Mutating a minibinder against a Smoothievirus peptidase

Target, a peptidase from an unclassified Smoothievirus (possibly a single domain): MGNPPRKVFDVNHKRGSGGEILGVRPGGYWFRVKLYESLADMHAEMADYVGRQPDSSVAGSFCWRGGAIPRSWFLGIMFLAREDLPKRTVIHESVHVAVRAVKKTLNRERLVMTDGTVGVRSEELVAYLSSEIAETLIDHLESEELVEW

Starting binder, 93 residues: NSKKDIVEFMKFHMEDLQDVYKEAEEKGDKTFTKEEVAEIVNEMIDHLSGNGLTDLAAAFQKILDDYKNGKITTKELIDLLSKAVEAEEKKLQ

Folding the sequences together gives this model.
């Protein structure tokens, strides 16, 4: 039986703070962060949420359930653990959040990142959104004294 | 996020839901099902509950239950949810 998360908070991506390039309406997207003390507790809830045991080496993960709700603004749950939370983990998971948001915005299952005409736009959307998400998360984690970087 | 920020967030989501509903009706889009609508509202309830807006979450849940039981249409659902958000917004002024 795993311990509950140390902190649960939601991140709301508002239009106009850096997301204007996506053309997303002012409500935007949101996702939930669950921050655990230990990796073991994190992995236990991840397993329950996605229906399979994560690899023991997983330090953080952004997850969503199957059976997509195409018109939902909820992106999923970012699972983190203070036991092993370098800044690069937060940045890495922020890219996954951004990719999911861009896929939903463009109504595409797959992004073409390197196609000269199509992939360039998708790449820039991911770059802008992931940067904004990562900055928001890093600022929040620091301001709440949940990390020491 | 303050309660006021979350209510403003919900206000914009209700506008988006209204637009999606209107477009789906105009185009005869059968993929916008009652099941998808209900899950979107469930996610809104979860968001409200997680941010301390328990009265609004409860109001949303009651409206959703009526919808699932066939007592109200999708249009009525959206109208009632929008009214609930507006009422909460006024309480927080």
């Amino acid at each position: 039986m795993g311990n509950p998360p140390r902190k649960v908070f939601d991140v709301n991506h508002k239009r106009g703070s850096g997301g204007e390039i996506l053309g997303v309406r002012p409500g935007g997207y949101w996702f939930r962060v669950k921050l655990y003390e230990s990796l073991a507790d994190m992995h236990a809830e991840m397993a329950d949420y996605v229906g399979r045991q994560p690899d023991s080496s997983v330090a953080g993960s952004f997850c969503w359930r199957g059976g997509a709700i195409p018109r939902s603004w909820f992106l999923g749950i970012m699972f983190l653990a203070r036991e092993d939370l370098p800044k690069r983990t937060v940045i890495h998971e922020s890219v996954h959040v951004a990719v999911r948001a861009v896929k939903k915005t463009l109504n595409r299952e797959r992004l073409v990142m390197t196609d000269g005409t199509v992939g360039v736009r998708s790449e820039e959307l991911v770059a802008y959104l992931s940067s904004e998400i990562a900055e928001t998360l890093i600022d929040h984690l620091e301001s709440e004294e949940l990390v020491e970087w | 996020n303050s309660k006021k920020d979350i209510v403003e967030f919900m206000k914009f989501h209700m506008e988006d839901l209204q637009d999606v509903y209107k477009e789906a009706e105009e185009k005869g889009d059968k993929t916008f099902t009652k099941e998808e609508v209900a899950e979107i509202v469930n996610e809104m309830i979860d968001h409200l509950s997680g941010n301390g807006l328990t009265d609004l979450a409860a109001a949303f849940q009651k409206i959703l239950d009526d919808y699932k039981n066939g007592k109200i249409t999708t249009k009525e659902l959206i109208d009632l949810l929008s009214k609930a958000v507006e009422a909460e917004e006024k309480k927080l002024q």

The site combined a strand surface, including target Asp10, Asn12, Trp30 and Arg32, with loops around Gly27 and from Ile69 to Phe74. The binder met it with its first two helices and the loop between them. All structures and binding outcomes here were computed, not measured. Each variant was built on, and compared with, the best design so far, called the incumbent. Mutations are always in the binder.

Variant 1. E43F replaced a helix 2 glutamate that hydrogen-bonded to target Ser72 and packed against Phe74. Per the model, binding moved sharply downward. No reliable pose emerged, so the new contacts were unknown. A phenyl ring cannot accept the serine's hydrogen bond, and it may also have been too bulky here.

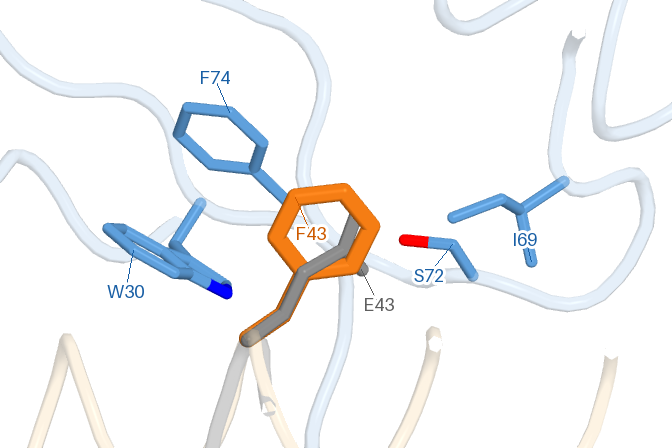
E43F overlaid on the incumbent's pose near target Trp30, Ile69, Ser72 and Phe74, with the old side chain gray, the new one orange and target residues blue. The close-ups each come from a single predicted structure, whose polar contacts are dashed; the text goes by what most predictions agree on, which may be fewer bonds.

Variant 2. E43H changed the same glutamate, the partner of target Ser72 and Phe74, to a smaller, polar ring. The binder bearing it was predicted to underperform the incumbent by a wide margin. It too could not be placed with confidence. Histidine can form hydrogen bonds, so the position seemed to need more than polarity, perhaps glutamate's charge or flexible reach.

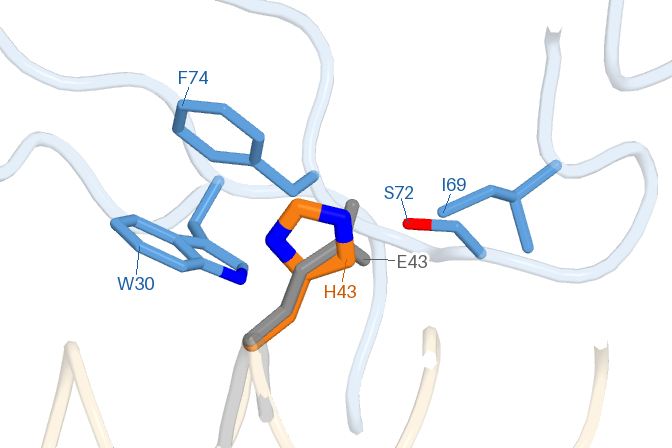
E43H overlaid on the incumbent's pose near target Trp30, Ile69, Ser72 and Phe74.

Variant 3. N1L/E43H combined that histidine with a change at the N-terminus, where Asn1 only grazed target Asp10 and Asn12. Carrying both, the binder was probably much weaker than the incumbent. Its pose was again uncertain. E43H alone had been enough for such a loss, and Leu1 brought no evident rescue.

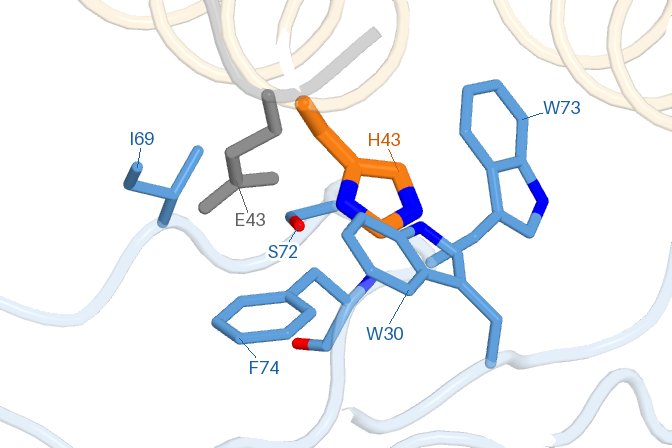
E43H of N1L/E43H, overlaid on the incumbent's pose near target Trp30, Ile69, Ser72, Trp73 and Phe74.

Variant 4. F12L/E39Y altered both helices. Phe12 had rested on target Pro26 and Gly27, and Glu39 on Ile69. What followed for predicted binding was impairment. Leu12 kept Gly27 but lost Pro26, Tyr39 traded Ile69 for a hydrogen bond to the target Arg65 backbone, and binder Phe9 gained target Lys14. The lost packing may have outweighed the gains, though neither mutation was tested alone.

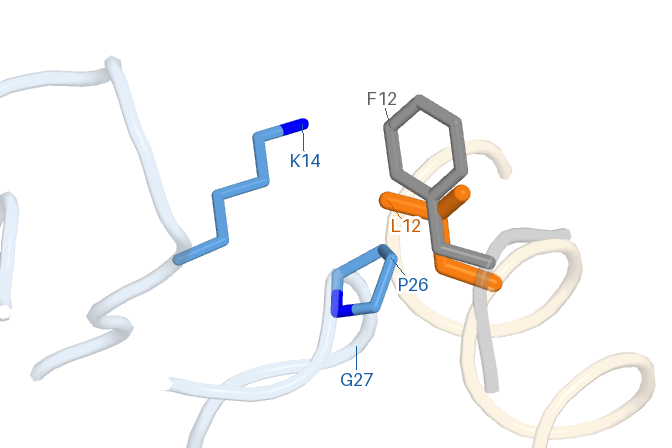
F12L near target Lys14, Pro26 and Gly27.

Variant 5. D46P replaced a helix 2 aspartate that held target Arg32 through a salt bridge and a backbone hydrogen bond. Modelled binding fell steeply relative to the incumbent. No trustworthy pose was found. Proline removed the charge and, lacking an amide hydrogen, could also have distorted the helix.

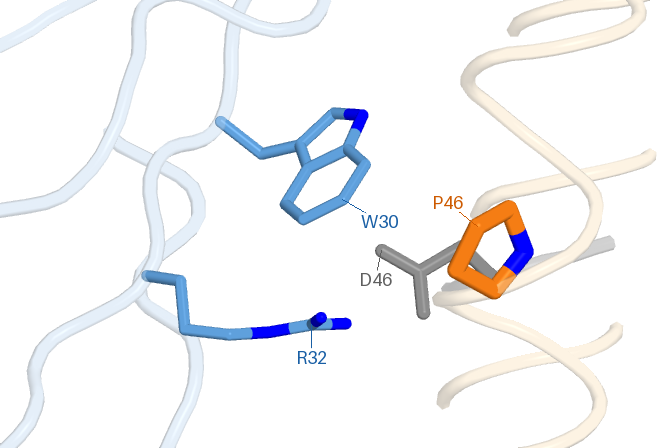
D46P near target Trp30 and Arg32.

Variant 6. I40L swapped isomers at a helix 2 position that packed against target Ile69, Arg71 and Trp73. The binder bearing it outperformed the incumbent in the prediction, and took its place. Leu40 kept the same partners. Nearby, binder Glu36 gained packing on target Pro70, while Glu43 packed on Ser72 and hydrogen-bonded to the Trp73 backbone. Leucine branches farther from the backbone and suits helices better, which may have let helix 2 settle against this loop.

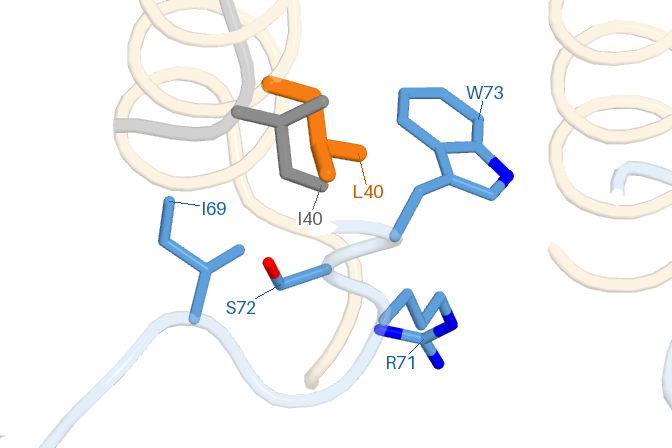
I40L near target Ile69, Arg71, Ser72 and Trp73.

Variant 7. F12W/D29P changed Phe12, by then lying on target Arg15 and Gly27, and the binder's loop residue Asp29, which formed a salt bridge with target Arg71. With these mutations the binder was probably weaker than the incumbent. Trp12 packed on target Lys14, Arg15 and Gly28, but Pro29 made no lasting contact. Binder Glu36 lost Pro70 and its hydrogen bond to the Arg71 backbone, and Asp5 lost a salt bridge to Lys14. A looser hold on Arg71 was a plausible cause, but the tryptophan could also have contributed.

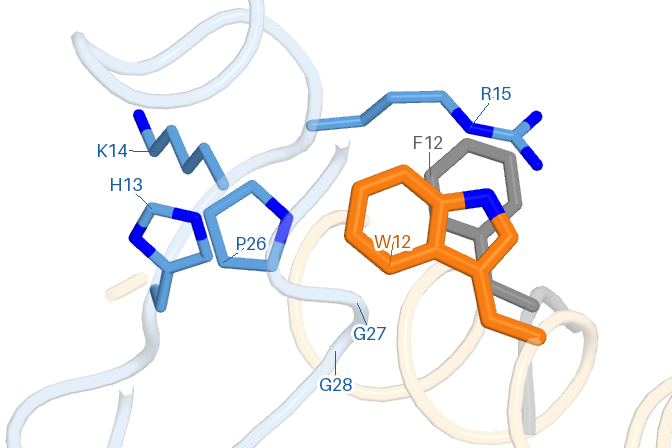
F12W near target Lys14, Arg15, Gly27 and Gly28.

Variant 8. G50Q added a side chain in helix 2 where glycine had only brushed target Arg32. The expected consequence for binding was enhancement, and this variant, retaining I40L, became the incumbent. Gln50 hydrogen-bonded to the target Val8 backbone and packed on Val8, Asp10 and Arg32. Binder His47 gained a hydrogen bond to Asp10, although the salt bridges from Asp5 to target Lys14 and Glu15 to target Arg15 were lost. Glutamine apparently filled unused space and offered its amide to the strand backbone, and it may also have steadied the helix.

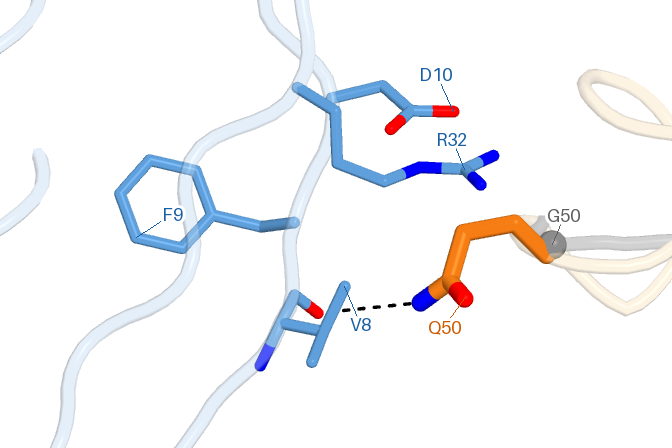
G50Q near target Val8, Phe9, Asp10 and Arg32.

Variant 9. E15P/V20Y changed helix 1 residues in only glancing contact, Glu15 with target Pro26 and Val20 with Arg71. Per the model, binding moved neither up nor down, and the incumbent stayed. Pro15 had no persistent partner, while Tyr20 packed on target Arg71 and Trp73. The added packing may have offset a cost of proline, or neither may have mattered much.

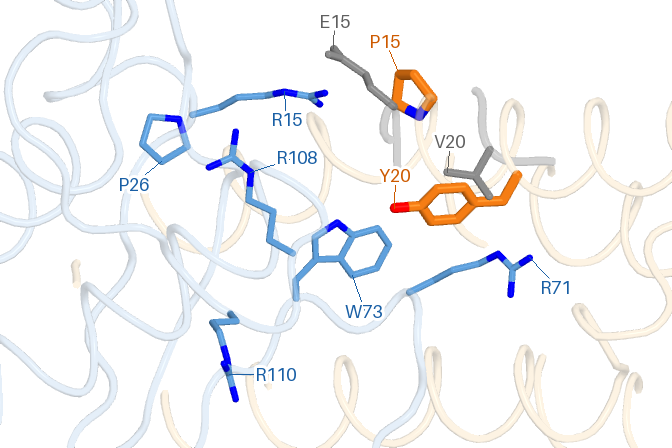
V20Y and E15P near target Arg15, Pro26, Arg71 and Trp73.

Variant 10. E36D/E39Y changed neighboring glutamates on helix 2. Glu36 packed on target Ile69, Pro70 and Arg71, and held Arg71 by both a salt bridge and a backbone hydrogen bond. Glu39 packed on Ile69. The binder bearing the pair was predicted to fall far short of the incumbent. It had no dependable pose. Both mutations faced the same target loop, and this variant alone could not apportion the loss.

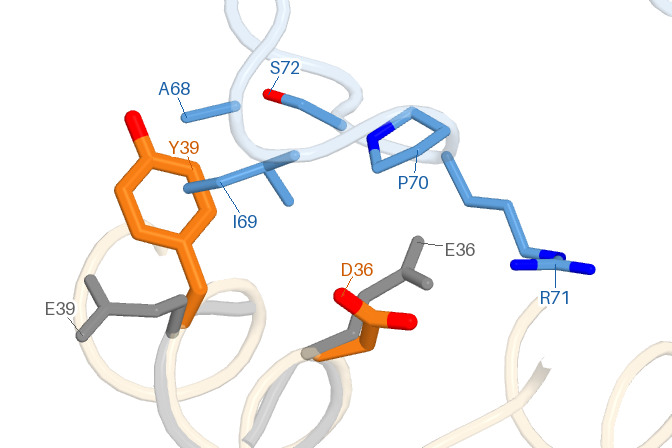
E36D and E39Y overlaid on the incumbent's pose near target Ile69, Pro70, Arg71 and Ser72.

Variant 11. E23K reversed the charge of a helix 1 residue with no regular target contact. Carrying it, the binder was probably no different in strength from the incumbent, which was kept. Lys23 found no steady partner either, so the position seemed to lie outside the working interface.

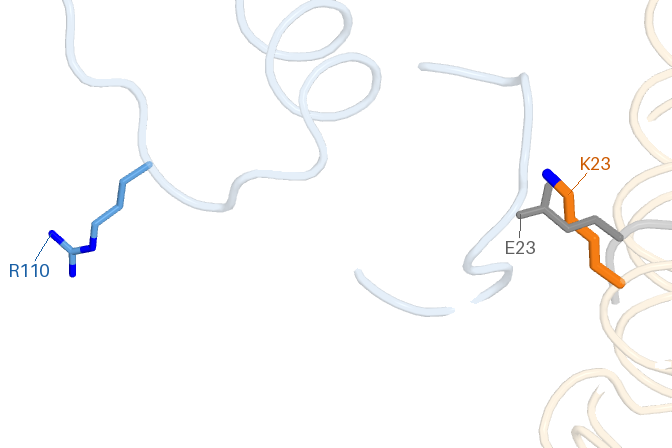
E23K near target Arg110.

Variant 12. E36D, now alone, shortened the glutamate that gripped target Arg71 and packed on Ile69 and Pro70. The computed effect on binding was impairment. Asp36 touched only Ile69. Binder Asp29 and Phe32 also lost Arg71, and Glu43 lost Ile69. Charge without glutamate's reach apparently could not keep Arg71 in place for the surrounding binder residues. The loss was milder than in variant 10, suggesting that E39Y had added to the damage there.

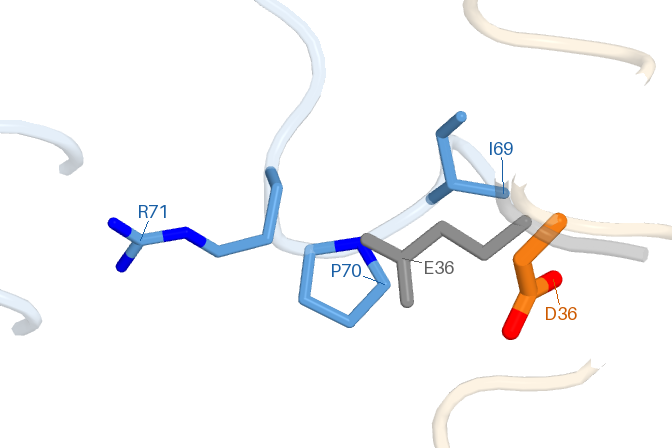
E36D near target Ile69, Pro70 and Arg71.

Variant 13. D46M/H47D replaced Asp46, the partner of target Arg32, and His47, which hydrogen-bonded to target Asp10 and Asn12 and packed on Asp10 and Trp30. Predicted binding dropped far below the incumbent's. No convincing pose remained. Methionine could not form the salt bridge, and Asp47 would have brought a negative charge close to target Asp10. Either could have been responsible.

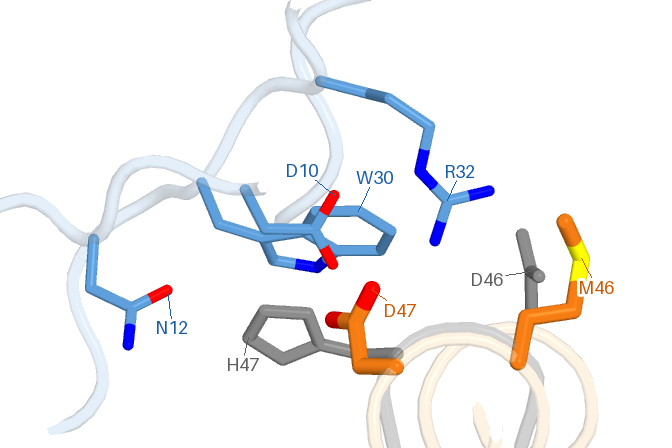
H47D and D46M overlaid on the incumbent's pose near target Asp10, Asn12, Trp30 and Arg32.

Variant 14. E36W put a large aromatic in place of the glutamate spanning target Ile69, Pro70 and Arg71. The binder bearing it underperformed the incumbent in the model. Trp36 packed on Ile69 and Pro70 but not Arg71, which binder Asp29 and Phe32 again released. Binder Asp16 lost its hydrogen bond to target Trp73. Gains near the binder's N-terminus, with target Asn12 and Lys14, apparently did not compensate, nor did bulk replace a long acidic side chain.

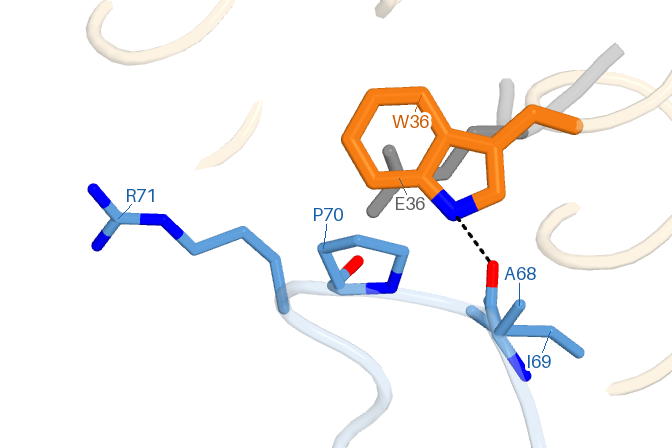
E36W near target Ala68, Ile69, Pro70 and Arg71.

Variant 15. D16P replaced a helix 1 aspartate that packed on target Arg25 and Trp73 and hydrogen-bonded to Trp73 and the Gly27 backbone. With it, the binder was probably weaker than the incumbent. Pro16 held no stable contact. Binder His13 picked up target Gly28 and a hydrogen bond to Trp73, but Leu40 lost Trp73 and Glu36 lost Pro70. Unlike the proline at position 15, this one displaced a well-connected side chain, which likely contributed to its cost.

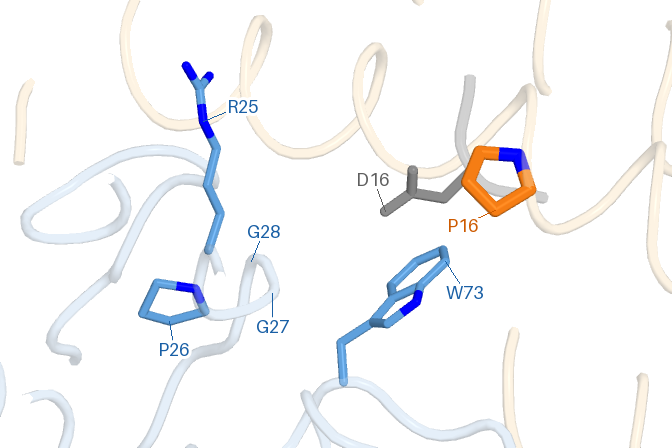
D16P near target Arg25, Pro26, Gly27, Gly28 and Trp73.

Variant 16. E36S put a small, neutral residue in place of the glutamate that held target Arg71 and lay on Ile69 and Pro70. What followed for modelled binding was severe impairment. Ser36 reached only Ile69. Binder Phe9 lost target Trp30 and Asp16 lost its hydrogen bond to Trp73, while the N-terminal contacts shifted. All three single replacements of Glu36 had lost Arg71, and serine may have fared worst because it offered neither charge nor bulk.

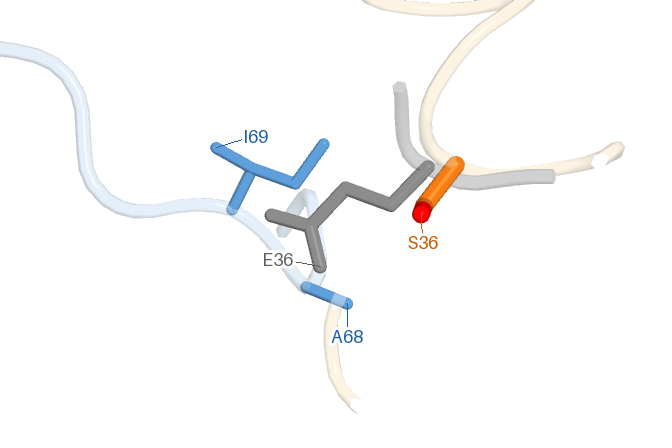
E36S near target Ala68 and Ile69, with the earlier binder overlaid on the new pose.

Variant 17. H13L/L17F changed successive turns of helix 1. Binder His13 had packed on target Gly27 and Trp73 and hydrogen-bonded to the Gly27 backbone, while Leu17 scarcely reached Trp73. Per the model, binding moved upward, and the variant became the incumbent, with I40L and G50Q retained. Leu13 packed on target Gly28, Trp30 and Trp73, Phe17 on Trp73, and Glu43 gained Trp30. Fuller nonpolar cover of the tryptophans seemingly outweighed the hydrogen bonds lost at binder positions 1, 13 and 46. Neither mutation could be credited alone.

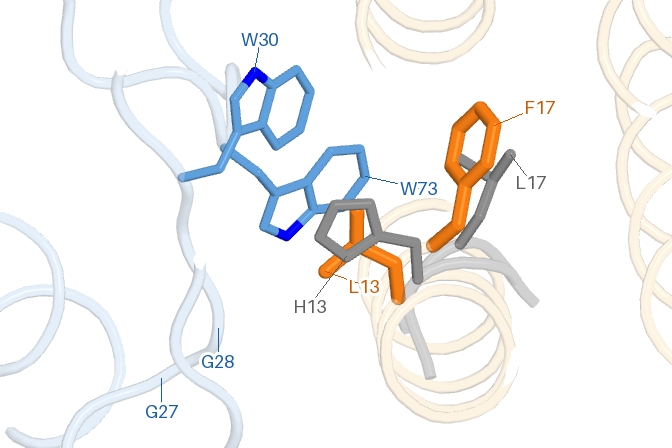
H13L and L17F near target Gly27, Gly28, Trp30 and Trp73.

Variant 18. E35D shortened a helix 2 glutamate that had no sustained contact with the target. The binder bearing it was predicted to perform like the incumbent, and was not adopted. Asp35 also stayed clear of the target. Binder Glu43 gained a salt bridge to target Arg65, without evident benefit. The same shortening had been costly at position 36, presumably because that side chain had a partner to reach.

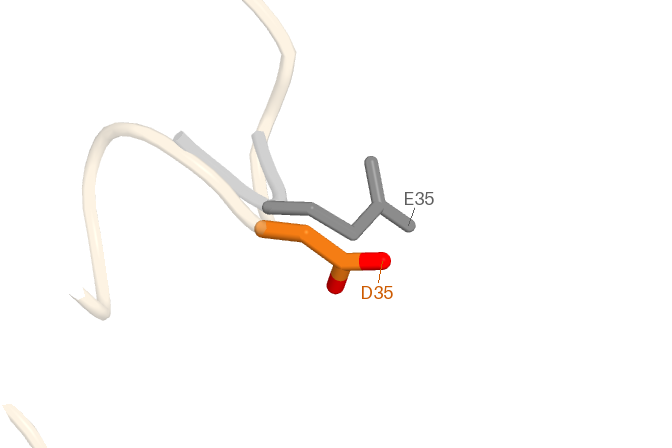
E35D, with no target residue close enough to be drawn.

The best design was variant 17, carrying H13L/L17F/I40L/G50Q. It had a confidently modelled interface and was predicted to bind far better than the starting binder.

Final binder: NSKKDIVEFMKFLMEDFQDVYKEAEEKGDKTFTKEEVAELVNEMIDHLSQNGLTDLAAAFQKILDDYKNGKITTKELIDLLSKAVEAEEKKLQ

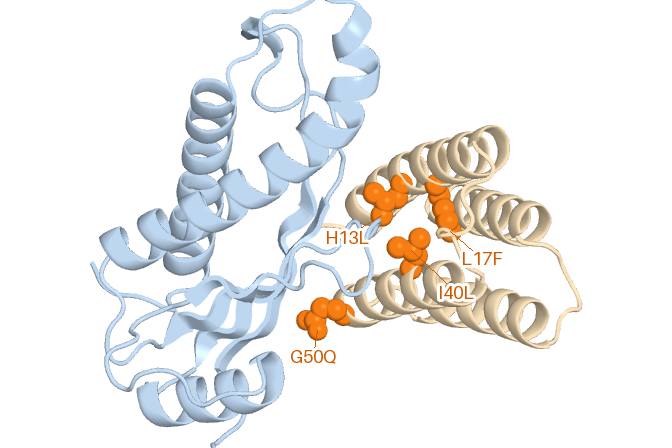
The whole final complex, with the target pale blue, the binder pale orange and side chains that differ from the start as orange spheres.

The predictions favored a nonpolar center around target Trp30 and Trp73, supplied by binder Phe9, Leu13, Phe17, Leu40 and Met44, with Phe12 lying along the target's Gly27 loop. Leucine was preferred to isoleucine at position 40, and Leu13 and Phe17 were supported as a pair.

Around that center, they favored polar side chains of the right length. Target Arg71 called for glutamate at binder position 36, accompanied by Asp29, Thr31 and Phe32. Binder Glu43 served target Ser72, and Asp16 hydrogen-bonded to Trp73 and, in the final design, formed a salt bridge with Arg108. On the target's strands, binder Asp46 paired with Arg32, His47 and Asn51 hydrogen-bonded to Asp10, and Gln50 reached the Val8 backbone.

The predictions disfavored shortening or neutralizing Glu36, rings at position 43, and proline at positions 16 and 46. Changes at binder positions 12, 29, 39 and 47 appeared only in losing combinations, so the case against them was less certain. Mutations at positions 23 and 35, which made no steady contact, had little predicted effect.